# Tuning a nanobody against FI09246p

The target is FI09246p, a protein from Diptera.

Target sequence: MVVEENCSMHHLERELDLELEIDMAMECAPIGRTIKSALLRAQSEARVIVGLSAAINVLSKSPEGSLFCLMAQPKDGDSATHMHEVLLEAFCYENDIYVIKVDDATKLSRILGQDSVESCCLVQKVWADAPEEQLTKAENQLVDYCEAHWDAPQQPIVQLPAV

Starting nanobody, numbered sequentially along the chain: QVQLVESGGGLVQAGGSLRLSCAASGFTLSDVLTHWYRQAPGKEREWVAAIAPFDDDTHYADSVKGRFTISRDNAKNTVYLQMNSLKPEDTAVYYCNVRLNSTSGTAETYWGQGTQVTVSA

Co-folded model of the target and the binder:
Amino acid sequence: MVVEENCSMHHLERELDLELEIDMAMECAPIGRTIKSALLRAQSEARVIVGLSAAINVLSKSPEGSLFCLMAQPKDGDSATHMHEVLLEAFCYENDIYVIKVDDATKLSRILGQDSVESCCLVQKVWADAPEEQLTKAENQLVDYCEAHWDAPQQPIVQLPAV
Amino acid sequence: QVQLVESGGGLVQAGGSLRLSCAASGFTLSDVLTHWYRQAPGKEREWVAAIAPFDDDTHYADSVKGRFTISRDNAKNTVYLQMNSLKPEDTAVYYCNVRLNSTSGTAETYWGQGTQVTVSA
Repeated sequence: MVVEENCSMHHLERELDLELEIDMAMECAPIGRTIKSALLRAQSEARVIVGLSAAINVLSKSPEGSLFCLMAQPKDGDSATHMHEVLLEAFCYENDIYVIKVDDATKLSRILGQDSVESCCLVQKVWADAPEEQLTKAENQLVDYCEAHWDAPQQPIVQLPAV
Repeated sequence: QVQLVESGGGLVQAGGSLRLSCAASGFTLSDVLTHWYRQAPGKEREWVAAIAPFDDDTHYADSVKGRFTISRDNAKNTVYLQMNSLKPEDTAVYYCNVRLNSTSGTAETYWGQGTQVTVSA
């Protein structure tokens, strides 16, 4: 039996109000806490590159050292950011870099301790050819998550914890 | 100002041992991921080992596993590389390396000047 209670939203709860649905979705998306844990560990090791321009610059020089690219949805009407994210996503896919889509750039920026709102970040390996046994527990969970959705026609959007 | 100073290199016979030191100033080594790299003449620089901040998790290249041990002395702000059962192919200039977060959200990389290790047959 597939366990549905972790991330399922009860129909009655959806009828109550939108704010309650958001709260339930955050508690039903444990992978968002795993993302936060992985980001905090990687940041303590200076393995996080923040921002779209910085990520593109790093990847143009050395794509093999990167493990994940996290992308938040661009604001409505921001066609330039949307275009750059589409191109970055295609580049990551071609270079075996996992892409994880997250719900909110402000939450992402807050986790990373950034004053400005940043829509993406790049998580690098400890060294360029690090094997999977060298990944942290949180990073392995994220790899498993990405591989479980590898063939999906639409990649799900992960809800990050508010704090 | 950030500085890394390696020491402890020298000439040793195969099967021997050396301990390299990387003394840091301008930052705290226990807060950062610290690496050892090496570069033999005419070859690309090769990653050797790393020690994580805080929990001292360690990582090694396959070519040195079981022979080399990375460690950190927080009181001296120094990282060590204990090299045992040395082989001639370990001959190289050894560098320590750190990456520090900048205020702009990027990481900056710092290298020491290196210390020569020569292993004679």

All structures and outcomes here were computed, so each change in binding is a prediction rather than a measurement.

## 1. Phe54 to Ile

The first variant replaced Phe54, a CDR2 residue that only grazed the target's Ser44, with Ile. Predicted affinity rose, and this became the parent. Ile54 settled against Ser44, suggesting that a compact, branched side chain fitted there more easily than a ring.

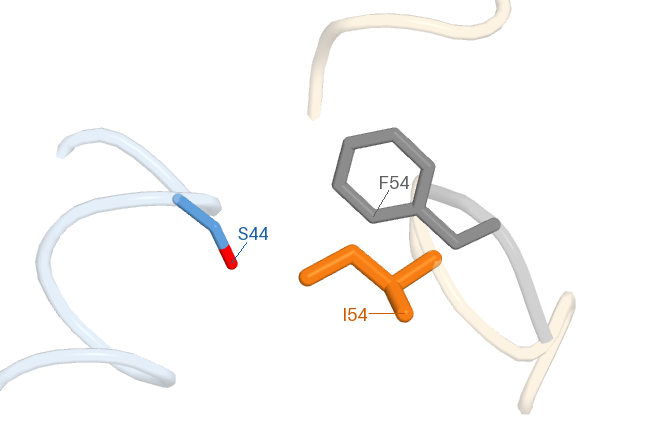
Phe54 to Ile beside Ser44, with the old side chain in gray, the new one in orange and the target in blue. Throughout, dashed lines are the polar contacts of just the one model drawn; the text goes by what most predictions agree on, which may be fewer bonds.

## 2. Ala52 to Phe

Ala52, also in CDR2, made faint contact with the target's Arg41 and Glu45. With Phe in its place, the variant outperformed the parent in silico and was carried forward.

The pose shifted, and Phe52 lay against the target's Trp127, as did the nanobody's His35 and Ala50. His35 traded packing against target Val126 for a hydrogen bond to its backbone, while the binder's Leu33 lost touch with target Glu45 and Arg47. Burying more of the tryptophan's broad ring probably outweighed those losses.

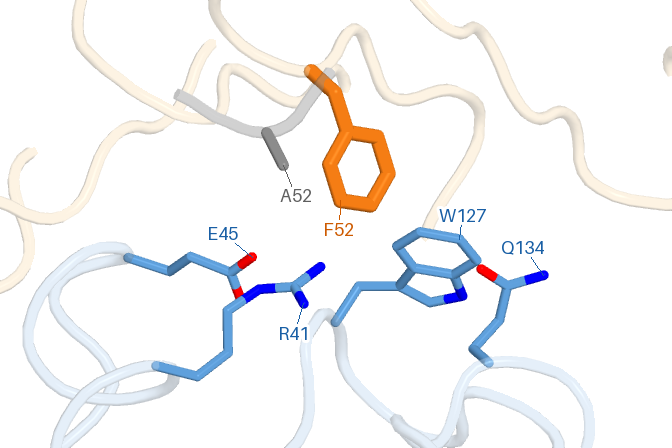
Ala52 to Phe, with target residues Arg41, Glu45, Trp127 and Gln134.

## 3. Thr103 to Ser

Thr103 in CDR3 had no lasting contact with the target. Changing it to Ser left predicted affinity about level, and the parent stayed. Ser103 made no stable contact either, so the missing methyl group apparently mattered little.

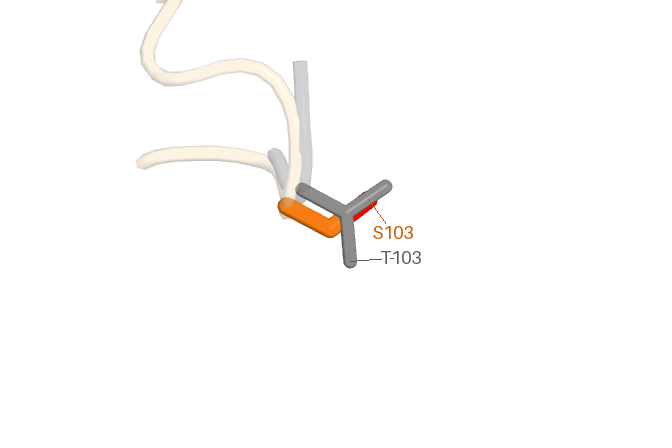
Thr103 to Ser, with no target residue near enough to draw.

## 4. Asn101 to Thr

This substitution put Thr in place of CDR3's Asn101, which hydrogen-bonded to the backbone of target Gln43 and rested against Ala46. Predicted affinity fell sharply. Thr101 only brushed those residues, and the binder's Gly105 also lost its backbone hydrogen bond to Gln43. The asparagine amide reaches farther than a threonine hydroxyl and may have held this stretch of loop in place.

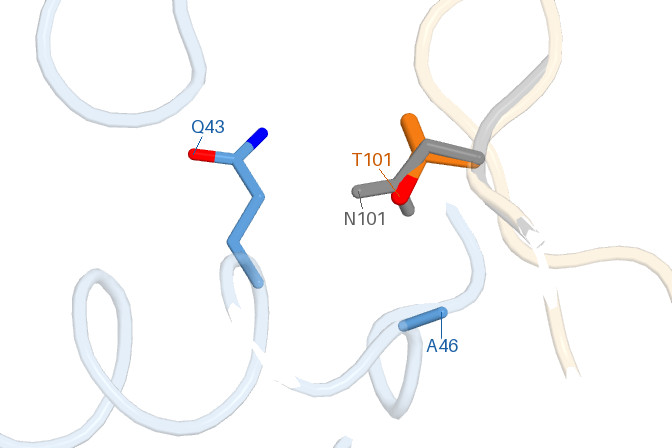
Asn101 to Thr, with target residues Gln43 and Ala46.

## 5. Thr106 to Ser

Thr106 in CDR3 sat against Val50, on a target strand, and hydrogen-bonded to its backbone. The Ser variant performed much like the parent in silico and was not adopted. Ser106 kept both interactions, which pointed to the shared hydroxyl as the useful feature.

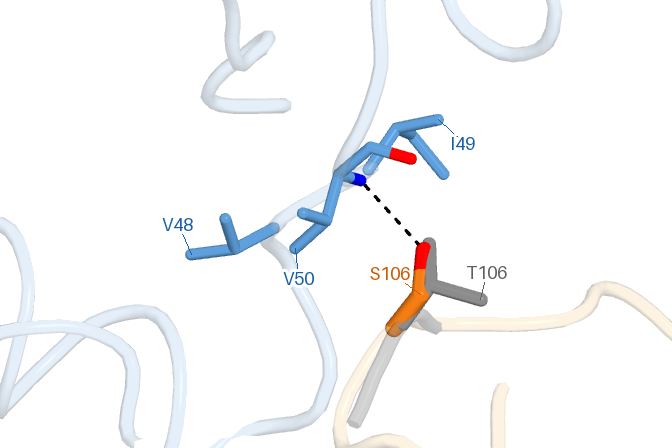
Thr106 to Ser, beside target residues Val48, Ile49 and Val50.

## 6. Ser104 to Asp

Next, Asp replaced CDR3's Ser104, which took part in a backbone hydrogen bond with target Gln114. The variant underperformed badly in silico, and no reliable binding mode emerged. The contacts do not explain this, though a negative charge may have been costly to accommodate or may have reshaped the loop.

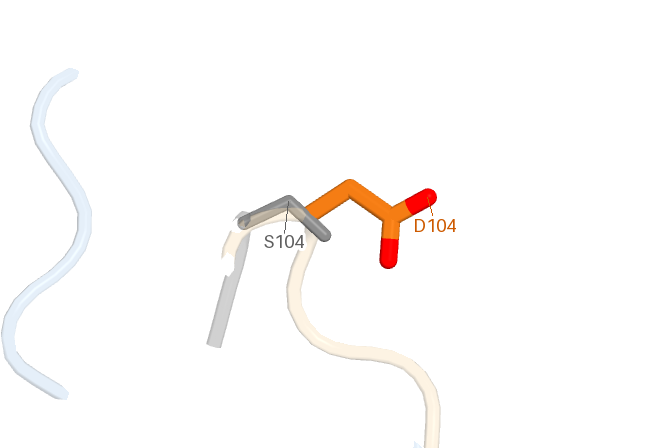
Ser104 to Asp, with no target residue close enough to show.

## 7. Gly105 to Ser

The neighboring Gly105, linked to target Gln43 by a backbone hydrogen bond, was changed to Ser. Predicted affinity dropped steeply, leaving the complex uncertain. Serine has the backbone groups to make the same bond, so the cause was unclear.

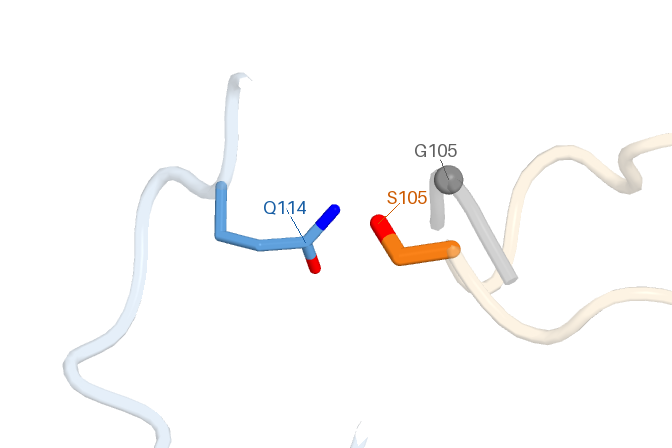
Gly105 to Ser near target Gln114, with the variant overlaid on the parent's pose.

## 8. Arg99 to Val

Arg99 in CDR3 bridged two target loops, leaning on Ala46 and hydrogen-bonding to the backbone of Lys125 and Val126. Substituting Val caused a large fall in predicted affinity, and the nanobody could not be placed with confidence. Arginine's long side chain can donate hydrogen bonds to backbone carbonyls, and valine probably failed for lack of that ability.

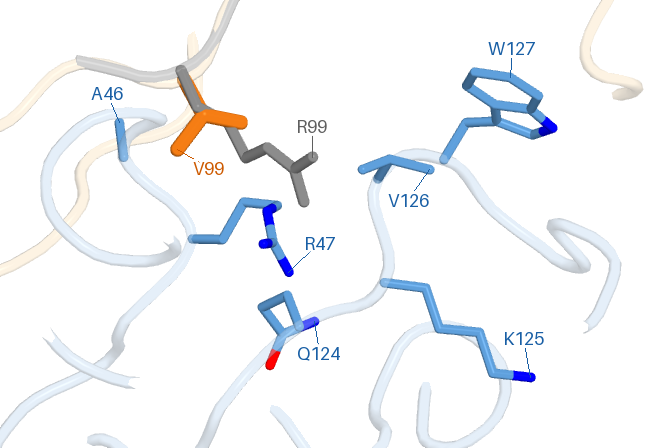
Arg99 to Val overlaid on the parent's pose, with target Ala46, Arg47 and Gln124 through Trp127.

## 9. Thr106 to Met

Here Met took over from Thr106, the binder residue that touched target Val50 and bonded to its backbone. This variant fared far worse than the parent in silico and had no dependable pose. Methionine lacks the hydroxyl that Thr and Ser share, and its length may also have crowded the strand.

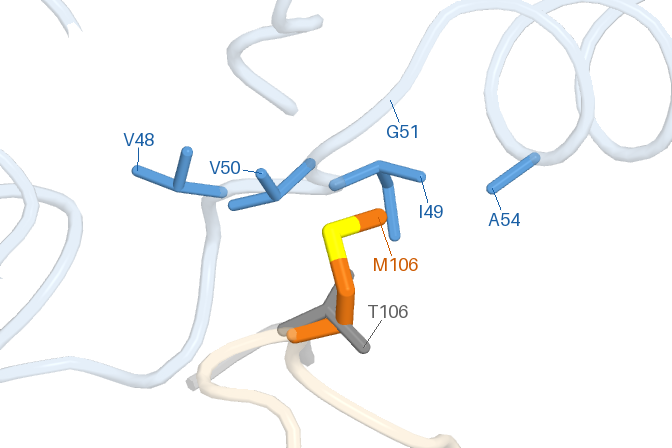
Thr106 to Met overlaid on the parent's pose, with target Val48 through Gly51 and Ala54.

## 10. Arg99 to Leu

Leu was tried in place of Arg99, with its contacts to target Ala46, Lys125 and Val126. Predicted affinity again fell a long way, with no trustworthy model of the complex. Leucine is longer than valine but just as nonpolar, so the missing hydrogen bonds remained the likely problem.

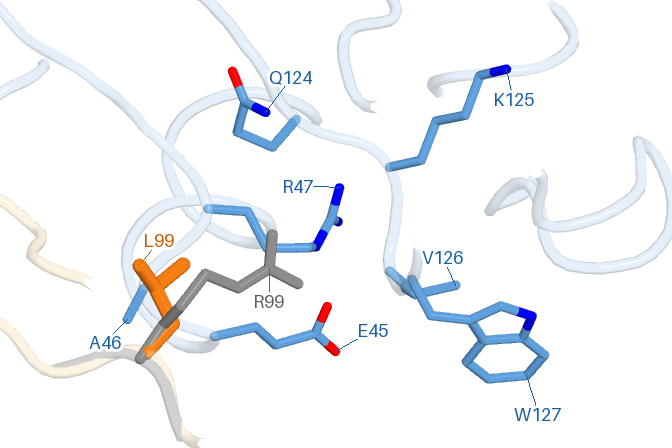
Arg99 to Leu overlaid on the parent's pose, with target Glu45 through Arg47 and Gln124 through Trp127.

## 11. Leu29 to Val, Leu33 to Pro, Ile54 to Asp and Gly105 to Phe

This variant changed all three CDRs. In CDR1, Leu29 had no persistent target contact and Leu33 rested on target Val126. Ile54 no longer held a steady contact, and Gly105 had its backbone bond to target Gln43. Together the substitutions raised predicted affinity, giving a new parent.

Val29, Pro33 and Asp54 made no lasting contacts, while Phe105 preserved the bond to Gln43. The contacts do not account for the gain, and no single substitution can claim it. Still, despite the Ser result, position 105 did not have to be glycine, at least in this combination.

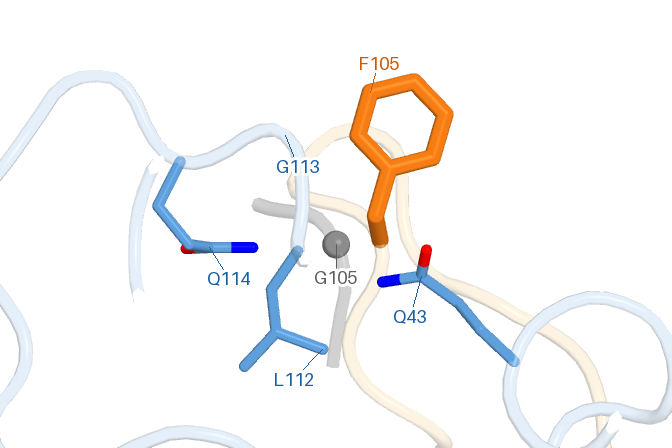
Gly105 to Phe, with target residues Gln43, Leu112, Gly113 and Gln114.

## 12. Thr106 to Val

Valine resembles threonine with a methyl in place of the hydroxyl, and here it replaced Thr106 opposite target Val50. Predicted affinity fell heavily.

Val106 still touched Val50, but the hydrogen bond was gone. The binder's framework Tyr37 also lost its bond to the backbone of target Ala128, and its Ala107 lost contact with target Arg47. Set beside the Ser variant, this strongly suggested that the hydroxyl mattered more than the shape.

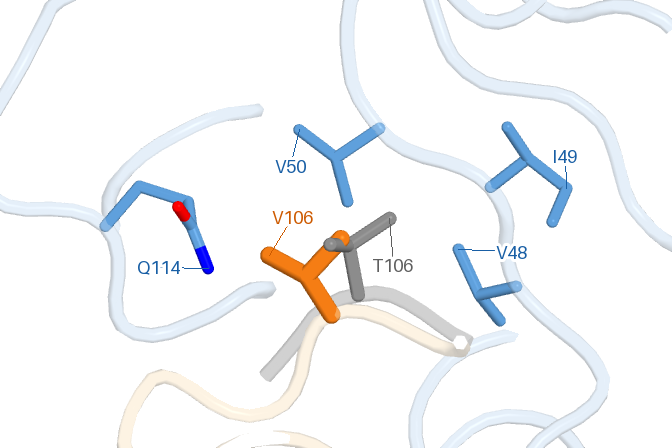
Thr106 to Val, with target residues Val48, Ile49, Val50 and Gln114.

## 13. Pro33 to Leu, Phe52 to Ala, Asp54 to Phe and Phe105 to Gly

These substitutions restored the starting sequence except for Val29. In the parent, Pro33 and Asp54 had no stable target contacts, Phe52 lay against target Trp127, and Phe105 bonded to Gln43. The variant underperformed by a wide margin in silico.

The pose shifted and the starting contacts returned, including Leu33 against target Glu45 and Val126, a backbone bond from Gly105 to target Val50, and a salt bridge from the binder's Asp55 to target Arg41. Ala52 and Phe54 only skimmed the surface. The binder's His35 lost its hold on Trp127, and both it and Tyr37 lost their hydrogen bonds to that target loop. Gripping the loop seemed worth more than the salt bridge, although the substitutions cannot be weighed separately.

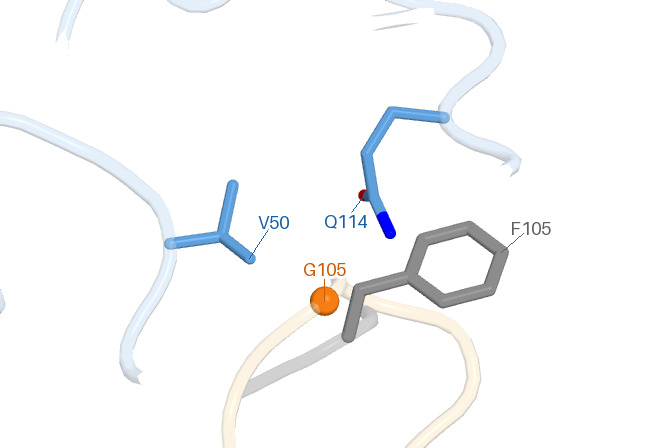
Phe105 to Gly near target Val50 and Gln114, with the parent overlaid on the variant's pose.

## 14. Arg99 to Leu in the newer parent

Arg99 now touched target Arg47 as well as Ala46, and still bonded to the backbone of Lys125 and Val126. Swapping it for Leu sent predicted affinity far down and left the pose unresolved. The changes elsewhere had apparently not relieved the need for those hydrogen bonds.

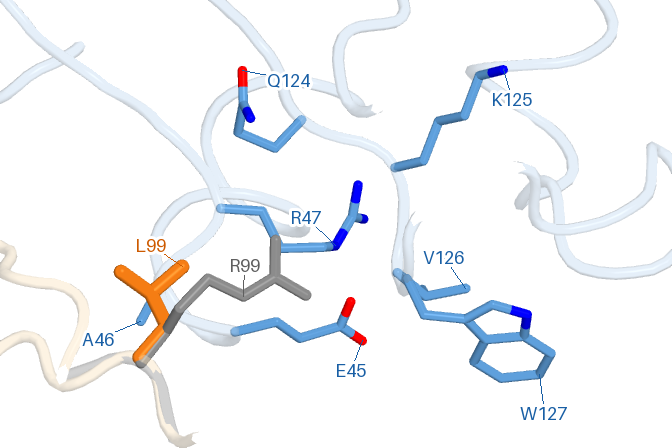
Arg99 to Leu overlaid on the newer parent's pose, with target Glu45 through Arg47 and Gln124 through Trp127.

## 15. Ala50 to Tyr, Phe52 to Met, Phe105 to Ile and Thr106 to Tyr

In CDR2, Ala50 lightly touched target Trp127 and Phe52 pressed against it. In CDR3, Phe105 and Thr106 hydrogen-bonded to target Gln43 and Val50, respectively. Replacing all four gave a variant that trailed far behind the parent in silico, with no credible pose. Losing Phe52's ring or Thr106's short hydroxyl side chain could each have contributed, as could crowding by the tyrosines.

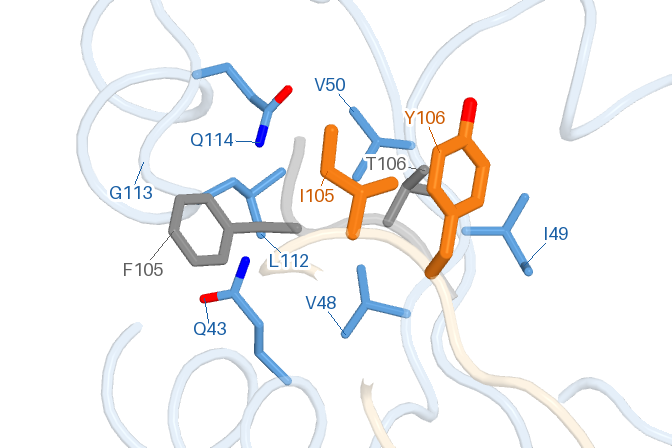
Phe105 to Ile and Thr106 to Tyr, with target Gln43, Val48 through Val50 and Leu112 through Gln114.

## 16. Phe52 to Asn, Leu100 to Gln, Phe105 to Val and Ala107 to Ser

Besides Phe52 at target Trp127 and Phe105 at Gln43, this variant altered two more CDR3 residues. Leu100 grazed target Ala46, while Ala107 nestled against Ala46 and Arg47 and paired backbone to backbone with Val48. Predicted affinity plunged, and the binding mode became uncertain. Making nonpolar contacts polar may have hurt, but the blame cannot be assigned to one substitution.

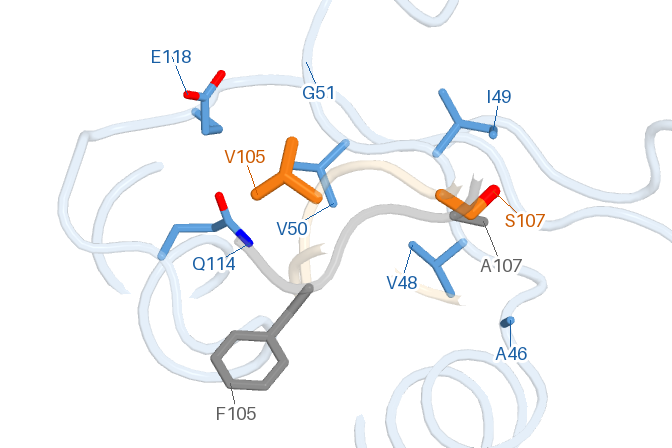
Ala107 to Ser and Phe105 to Val overlaid on the parent's pose, with target Ala46, Val48 through Gly51, Gln114 and Glu118.

## 17. Arg99 to Met

Met, long and flexible but uncharged, replaced Arg99 between the target's Ala46–Arg47 and Lys125–Val126 loops. The variant greatly underperformed in silico, again without a convincing pose. With Val, Leu and Met all falling short, arginine's polar tip looked like the important part.

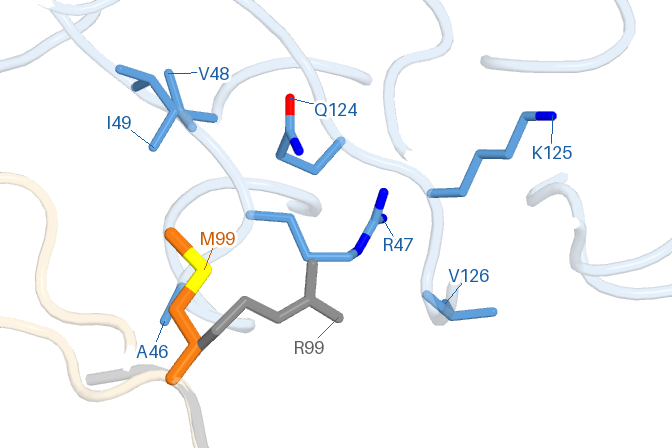
Arg99 to Met overlaid on the parent's pose, with target Ala46 through Ile49 and Gln124 through Val126.

## What this target wants from a binder

The best design was variant 11, carrying Val29, Pro33, Phe52, Asp54 and Phe105. Its predicted affinity was far above that of the start, and its interface was modelled with confidence.

Final sequence: QVQLVESGGGLVQAGGSLRLSCAASGFTVSDVPTHWYRQAPGKEREWVAAIFPDDDDTHYADSVKGRFTISRDNAKNTVYLQMNSLKPEDTAVYYCNVRLNSTSFTAETYWGQGTQVTVSA

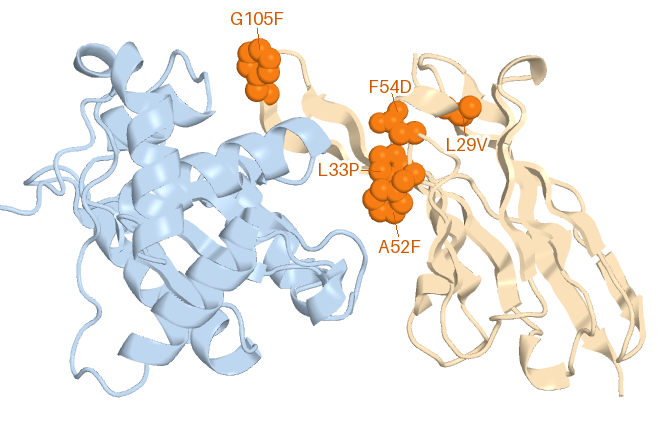
The final complex, with the target in pale blue, the nanobody in pale orange and side chains that differ from the start as orange spheres.

The predictions favor surrounding the target's Trp127 with rings, supplied here by the binder's His35, Trp47, Phe52 and His59. Of these, Phe52 was the one shown to help as a single substitution.

They also favor hydrogen bonds to the target's backbone. The binder needs Arg at 99 to reach Lys125 and Val126, Asn at 101 for Gln43, and a small hydroxyl side chain, Thr or Ser, at 106 for Val50. Its His35 and Tyr37 add bonds to target Val126 and Ala128, while Ser104, Phe105 and Ala107 make backbone hydrogen bonds with target Gln114, Gln43 and Val48.

The substitutions to avoid, according to the models, are nonpolar residues at binder positions 99 and 106, Thr at 101, Asp at 104 and Ser at 105. Position 103 tolerated a conservative swap, and positions 29, 33 and 54 needed no steady contact in the final pose.